The target was a Lactobacillus protein containing a VRR-NUC domain. Its binding site was a largely hydrophobic surface of strands, bordered by loops and a helix.

Target sequence: MRRVRRKNNLEHQIQSDITAVLRLHRCEVHRMNVGLFYTKDGRRVRTGVEPGFPDLFGVKLDNQKAFMIEVKTPTGKIQPSQINFHHMLMHNNVIHGIARSMDDALKIVDEELVGYGYPDTKDTLWL

The starting point was a 64-residue minibinder that laid two helices across this site: MRKRLSAGAILEMIKLIEIFAEALKEAIKNGGSKEEIEALAKFLDKMIEIIERAIERNKRLKKR

The two are predicted to dock like this:
Amino acid sequence: MRRVRRKNNLEHQIQSDITAVLRLHRCEVHRMNVGLFYTKDGRRVRTGVEPGFPDLFGVKLDNQKAFMIEVKTPTGKIQPSQINFHHMLMHNNVIHGIARSMDDALKIVDEELVGYGYPDTKDTLWL
Amino acid sequence: MRKRLSAGAILEMIKLIEIFAEALKEAIKNGGSKEEIEALAKFLDKMIEIIERAIERNKRLKKR
Repeated sequence: MRRVRRKNNLEHQIQSDITAVLRLHRCEVHRMNVGLFYTKDGRRVRTGVEPGFPDLFGVKLDNQKAFMIEVKTPTGKIQPSQINFHHMLMHNNVIHGIARSMDDALKIVDEELVGYGYPDTKDTLWL
Repeated sequence: MRKRLSAGAILEMIKLIEIFAEALKEAIKNGGSKEEIEALAKFLDKMIEIIERAIERNKRLKKR
């Protein structure tokens, strides 16, 4: 089958749910799915090294703080390039995290968490 | 009434642009793949687009 759906349908649904709940929660939210192209046969181009930047960018309208959210299914794995961007965001004290549900996303945004859900954040020197 | 982004929010977006521009610079210096470099450039382009739309939205909502 030449037309392969590479995105997880569940992940896409979770991302849509998170986007909707955050917009109702007084956030401006944008999808950062840049650089995606379709070939002549309709296949999405996501080959090679992914840059690792989070799926969603948003701004809290009440205090103008920016945040970034990586969306994953409950069993989704964290890729090496995502760890690199996570460390960069930690160093710059940017609100960000992994959301596997709407509750995760609300927690990241409401509590202004830095690095939520990343498994190798034991290095406290980042704070 | 819908979303007006403050100057503070736009400045926070600019701060993120600086962060990702540094990531792009490091990718070039460390021999990052063409795909990685292109994706970082596209991310920066998207951030600029968001800022442009916010500025235009703010101008449209301004009383004249």

Every structure and every effect on binding described here was predicted by computation, not measured. Each design made one mutation in the best binder so far, called the reference.

## Design 1: Met13

We began with tryptophan in place of Met13, a residue of the binder's first helix that rested on target Phe57. Predicted affinity decreased. The indole reached target Glu28, His30 and Val59 as well, but binder Ile50 lost target Met32, so the bulk may have disturbed nearby packing. Methionine stayed.

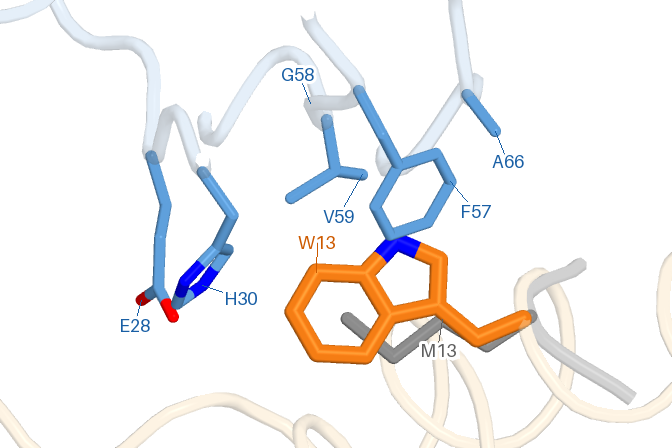
Tryptophan (orange) in place of Met13 (gray), with target Glu28, His30, Phe57 and Val59 in blue. Here and below, any dashes link polar atoms that lie close in one sampled model; a bond that most other predictions lack is treated as absent in the text.

## Design 2: Phe43

On the second helix came tyrosine in place of Phe43, whose ring lay against target Met32, Phe53 and Met68. The calculation had no clear preference, and phenylalanine was retained. Tyrosine kept those partners and hydrogen-bonded to the backbone of target Pro54, a gain perhaps offset by packing lost elsewhere.

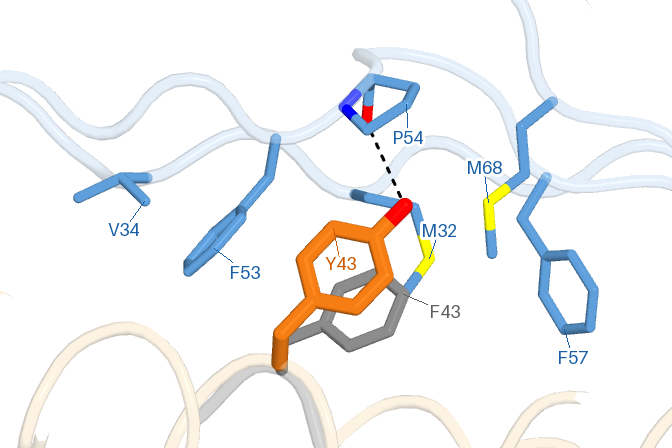
Tyrosine in place of Phe43, with target Met32, Phe53, Pro54 and Met68.

## Design 3: Leu16

Next was valine in place of Leu16, which touched target Phe57, Met68 and Val94 from the first helix. Predicted affinity increased greatly, and this became the reference. Valine kept Phe57 and Met68 but gave up Val94, while binder Ala9 gained target Val59. The shorter side chain may have let the helix settle more comfortably.

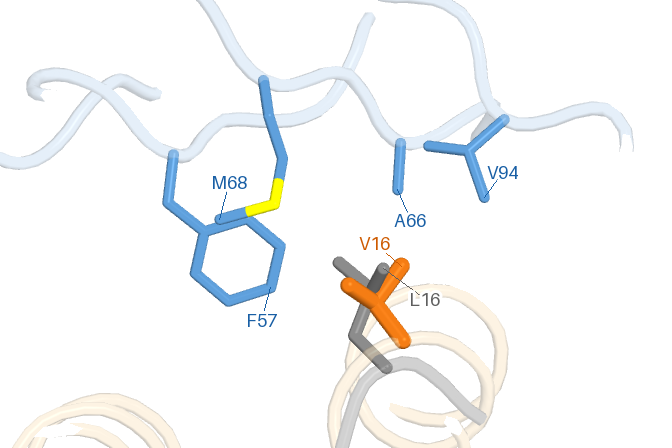
Valine in place of Leu16, with target Phe57, Met68 and Val94.

## Design 4: Phe43

Glutamate in place of Phe43 put a charge where the ring had met target Met32, Phe53 and Met68. The calculation strongly disfavored it. Glutamate touched target Met32, Val34 and Phe53 but missed Met68. Burying a carboxylate among nonpolar groups probably cost more than a new salt bridge, from binder Arg2 to target Glu28, could repay.

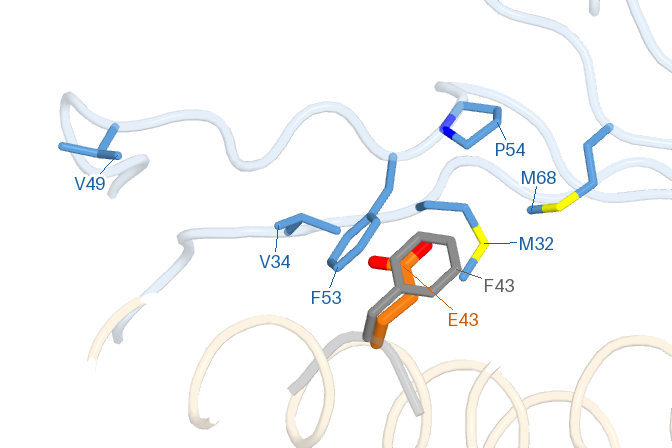
Glutamate in place of Phe43, with target Met32, Val34, Phe53 and Met68.

## Design 5: Arg57

Late in the second helix, histidine went in place of Arg57, the salt-bridge partner of target Glu28. A large decrease in predicted affinity followed. Histidine found no lasting partner, and the binder shifted, pulling its Ala9 off target Val59 and Gln64. Shorter and mostly neutral, histidine presumably could not replace a charge pair that helped position the binder.

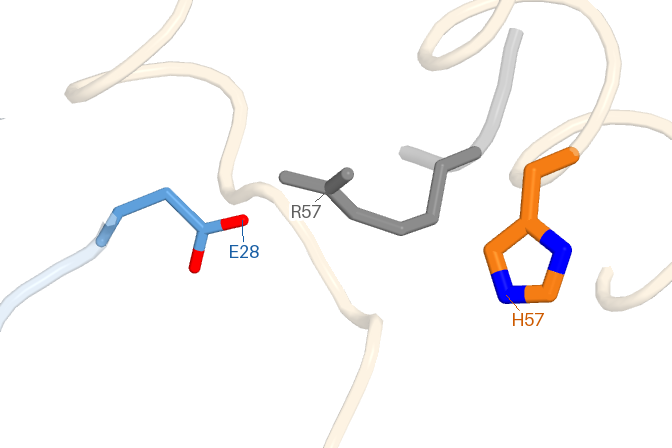
Histidine in place of Arg57, with target Glu28.

## Design 6: Ser6

In the binder's opening loop, aspartate was tried in place of Ser6, which hydrogen-bonded to target Gln64. This mutation was disfavored by the calculation. Aspartate still made a hydrogen bond to Gln64 and also lay against it, so the contacts did not explain the result.

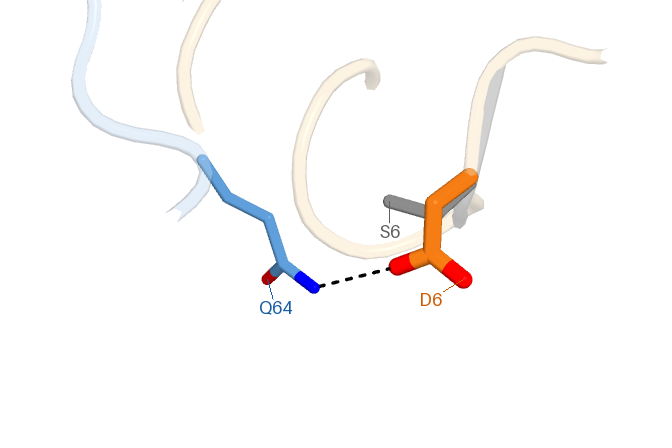
Aspartate in place of Ser6, with target Gln64.

## Design 7: Phe20

Leucine in place of Phe20 changed a first-helix residue that spanned target Met68, Phe85 and Met88. Predicted affinity went down. Leucine held only Phe85, and binder Val16 lost target Met68 too, although binder Glu12 found target Lys65 and Ala66. The broad aromatic ring probably filled this patch better.

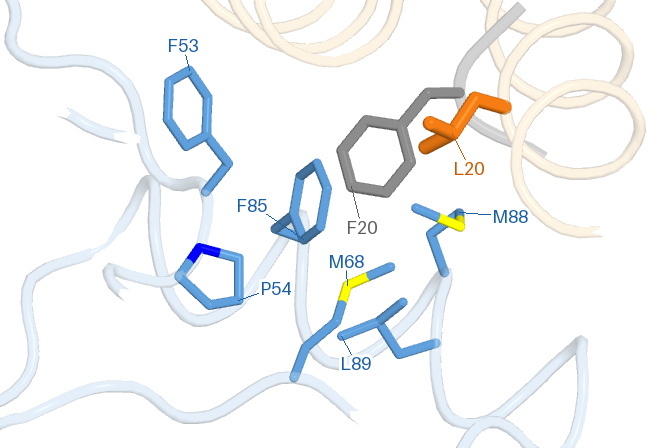
Leucine in place of Phe20, with target Met68, Phe85 and Met88.

## Design 8: Val16

What about glutamate in place of Val16, which sat against target Phe57 and Met68? Predicted affinity decreased sharply. The binder could not be placed reliably on the target, so there were no new contacts to interpret. A likely cause was the cost of stripping water from a charge at a hydrophobic spot.

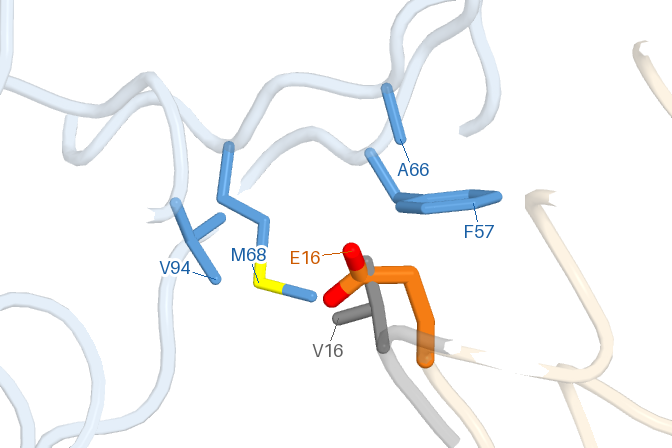
Glutamate in place of Val16, with target Phe57 and Met68.

## Design 9: Leu40

Early in the second helix came aspartate in place of Leu40, a neighbor of target Phe53 and Phe85. Predicted affinity was about the same, and the reference stood. Aspartate kept only Phe53, while binder Met47 regained target Met32. This position may have been open enough to water to tolerate a charge.

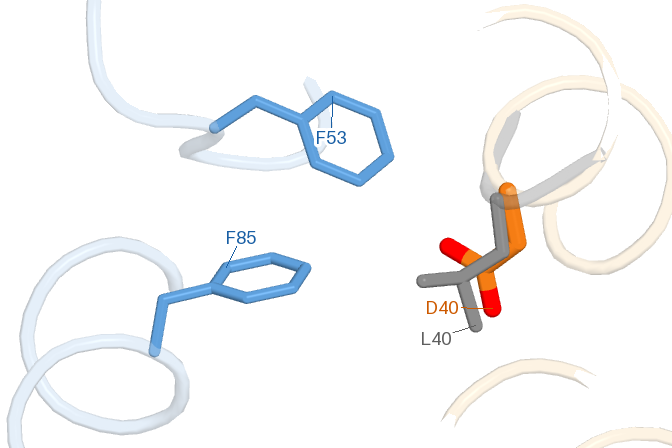
Aspartate in place of Leu40, with target Phe53 and Phe85.

## Design 10: Met1

At the binder's amino terminus, glutamate went in place of Met1, which touched target Arg23 and Glu28. The calculation was essentially indifferent, so methionine remained. Glutamate made no persistent contact, suggesting that the terminal packing had contributed little.

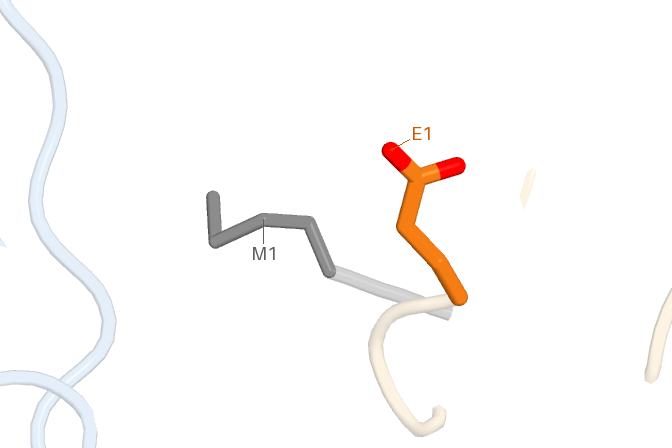
Glutamate in place of Met1, with the earlier binder superimposed on the new pose.

## Design 11: Met47

Phenylalanine in place of Met47 enlarged a second-helix side chain that leaned on target Phe57. It was heavily disfavored in the calculation. The ring added target Met32 and Met68, but binder Ala9 lost target Val59 and binder Leu40 lost target Phe85. A rigid ring may have propped the surfaces apart where flexible methionine could adapt.

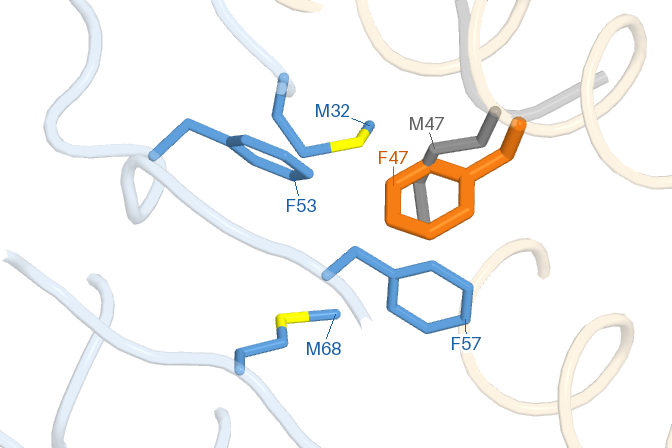
Phenylalanine in place of Met47, with target Met32, Phe57 and Met68.

## Design 12: Phe43

Serine in place of Phe43 offered a small polar group to the ring's partners, target Met32, Phe53 and Met68. The result was a decrease in predicted affinity. Serine reached only Phe53, and binder Val16, Leu40 and Lys46 also lost some packing. Removing the ring probably left a hollow in the interface.

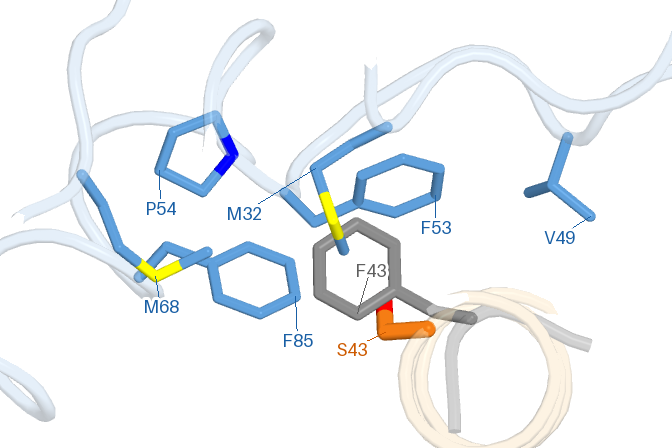
Serine in place of Phe43, with target Met32, Phe53 and Met68.

## Design 13: Phe43

With methionine in place of Phe43, the same patch of target Met32, Phe53 and Met68 faced a flexible hydrophobic chain. Predicted affinity fell steeply. Methionine kept Met32 and Phe53, but neither it nor binder Val16 touched target Met68. The patch seemed to need an aromatic shape, though the contacts did not reveal why methionine fared worse than serine.

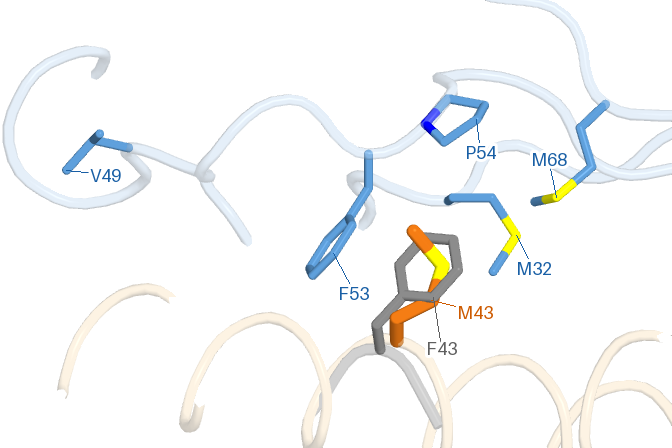
Methionine in place of Phe43, with target Met32, Phe53 and Met68.

## Design 14: Lys3

Back in the opening loop, tyrosine went in place of Lys3, which had no stable partner on the target. The calculation favored it, and the design, still carrying Val16, became the reference. Tyrosine hydrogen-bonded to target Glu28 and lay against both Glu28 and Leu61. Its ring and hydroxyl probably suited this partly polar, partly hydrophobic edge of the site.

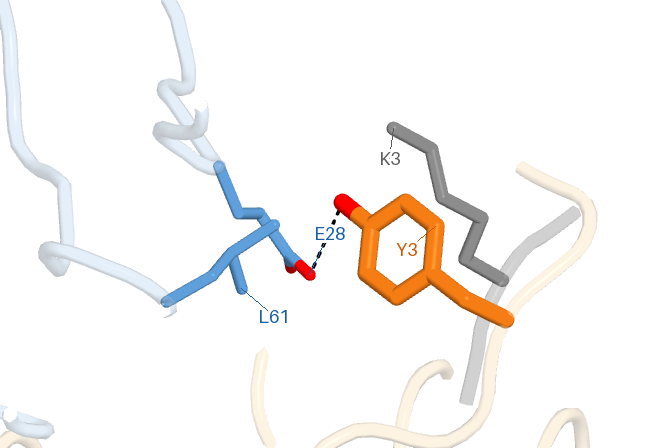
Tyrosine in place of Lys3, with target Glu28 and Leu61.

## Design 15: Lys46

Arginine in place of Lys46 preserved the charge of a second-helix residue lying along target Met32 and Val34. Predicted affinity hardly moved, and lysine was kept. Arginine retained that packing and added a hydrogen bond to the backbone of target Arg31, which may merely have replaced bonds to water.

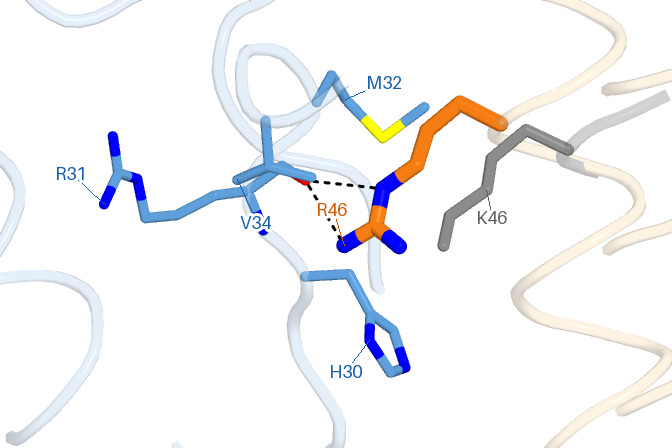
Arginine in place of Lys46, with target Arg31, Met32 and Val34.

## Design 16: Ile37

Valine in place of Ile37 trimmed a second-helix residue with no regular target contact. The calculation neither favored nor disfavored the mutation, and it was not carried forward. Valine also stayed clear of the target, which probably explained the indifference.

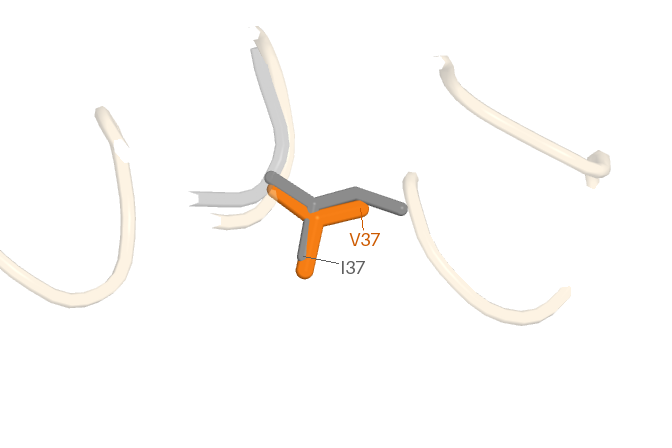
Valine in place of Ile37, with no target residue near enough to show.

## Design 17: Ala39

Serine in place of Ala39 added a hydroxyl to a small second-helix residue touching target Phe53. There was no appreciable change in predicted affinity, so alanine stayed. Serine touched target Pro51 as well as Phe53, and either small side chain apparently fitted beside this loop.

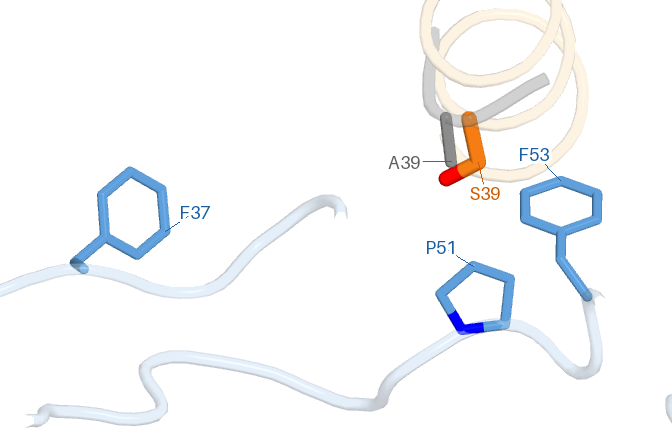
Serine in place of Ala39, with target Pro51 and Phe53.

## Design 18: Glu26

Lysine in place of Glu26 reversed a charge on the first helix, at a position without a consistent target partner. Predicted affinity stayed roughly level, leaving the reference unchanged. Lysine found no partner either, although binder Ala39 picked up target Pro51. Both charges probably faced the solvent.

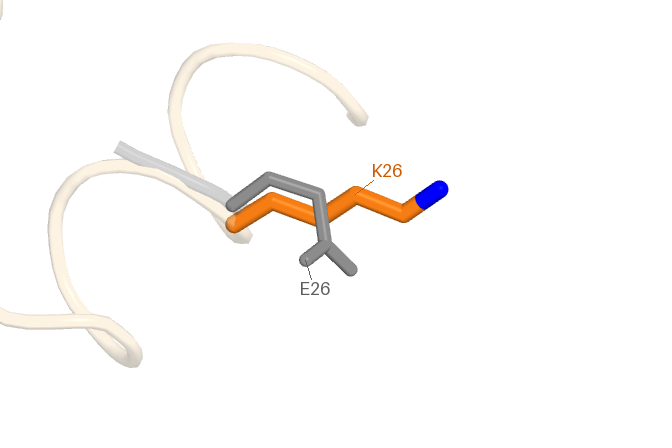
Lysine in place of Glu26, with no target residue close enough to appear.

## Design 19: Val16

Leucine in place of Val16 restored the starting residue, now alongside binder Tyr3, where valine had touched target Phe57 and Met68. The calculation disfavored it by a wide margin. Leucine added target Ala66 and Val94, and some packing appeared elsewhere, but binder Ala9, Glu12 and Leu40 lost target Val59, Gln64 and Phe53, respectively. Once again, the larger residue seemed to touch more while seating the binder less well.

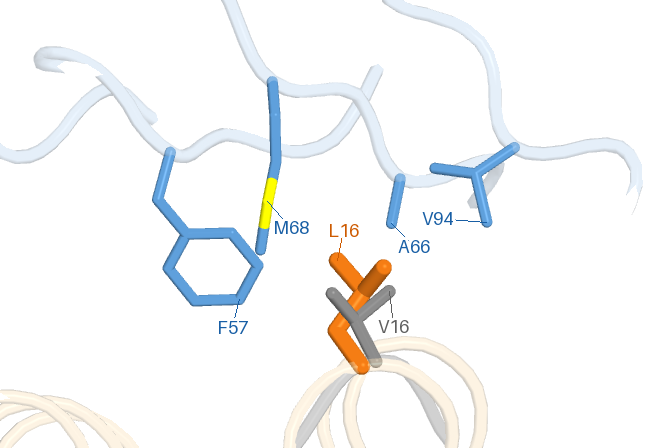
Leucine in place of Val16, with target Phe57, Ala66, Met68 and Val94.

## What the predictions favored

The best binder overall was design 14, with valine in place of Leu16 and tyrosine in place of Lys3. Its predicted affinity was far above that of the start, and its interface was modelled with confidence.

Its sequence: MRYRLSAGAILEMIKVIEIFAEALKEAIKNGGSKEEIEALAKFLDKMIEIIERAIERNKRLKKR

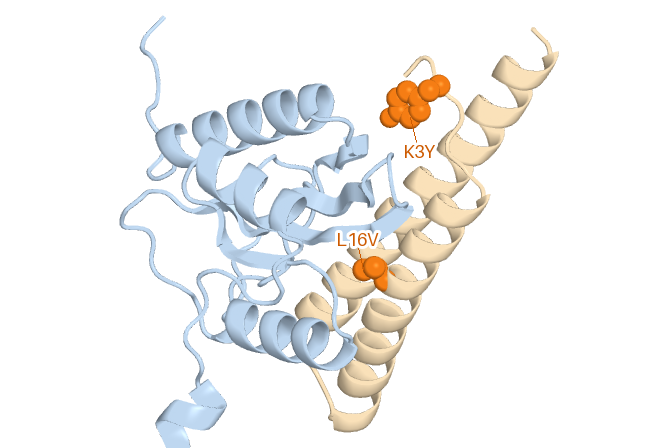
The final complex, with the target in pale blue, the binder in pale orange, and binder Tyr3 and Val16 as orange spheres.

At the center of this site, the predictions favored hydrophobic side chains of well-matched size. Binder position 16, facing target Phe57 and Met68, did best with compact valine. Position 43 called for an aromatic ring, phenylalanine or tyrosine, against target Met32, Phe53 and Met68, and position 20 preferred phenylalanine to leucine across target Met68, Phe85 and Met88. At binder positions 13 and 47, flexible methionine was favored over the rings tried.

At the edge, the predictions favored engaging target Glu28, through a salt bridge from binder Arg57 and a hydrogen bond from binder Tyr3, which also lay against target Leu61. Serine was preferred to aspartate at binder position 6, beside target Gln64. Binder positions 1, 26, 37, 39, 40 and 46 each tolerated the one alternative tested.

By these calculations, the things to avoid in the binder were a negative charge at 16 or 43, extra bulk at 13, 16 or 47, and the loss of Arg57 or of the rings at 20 and 43, even when such a mutation brought new contacts.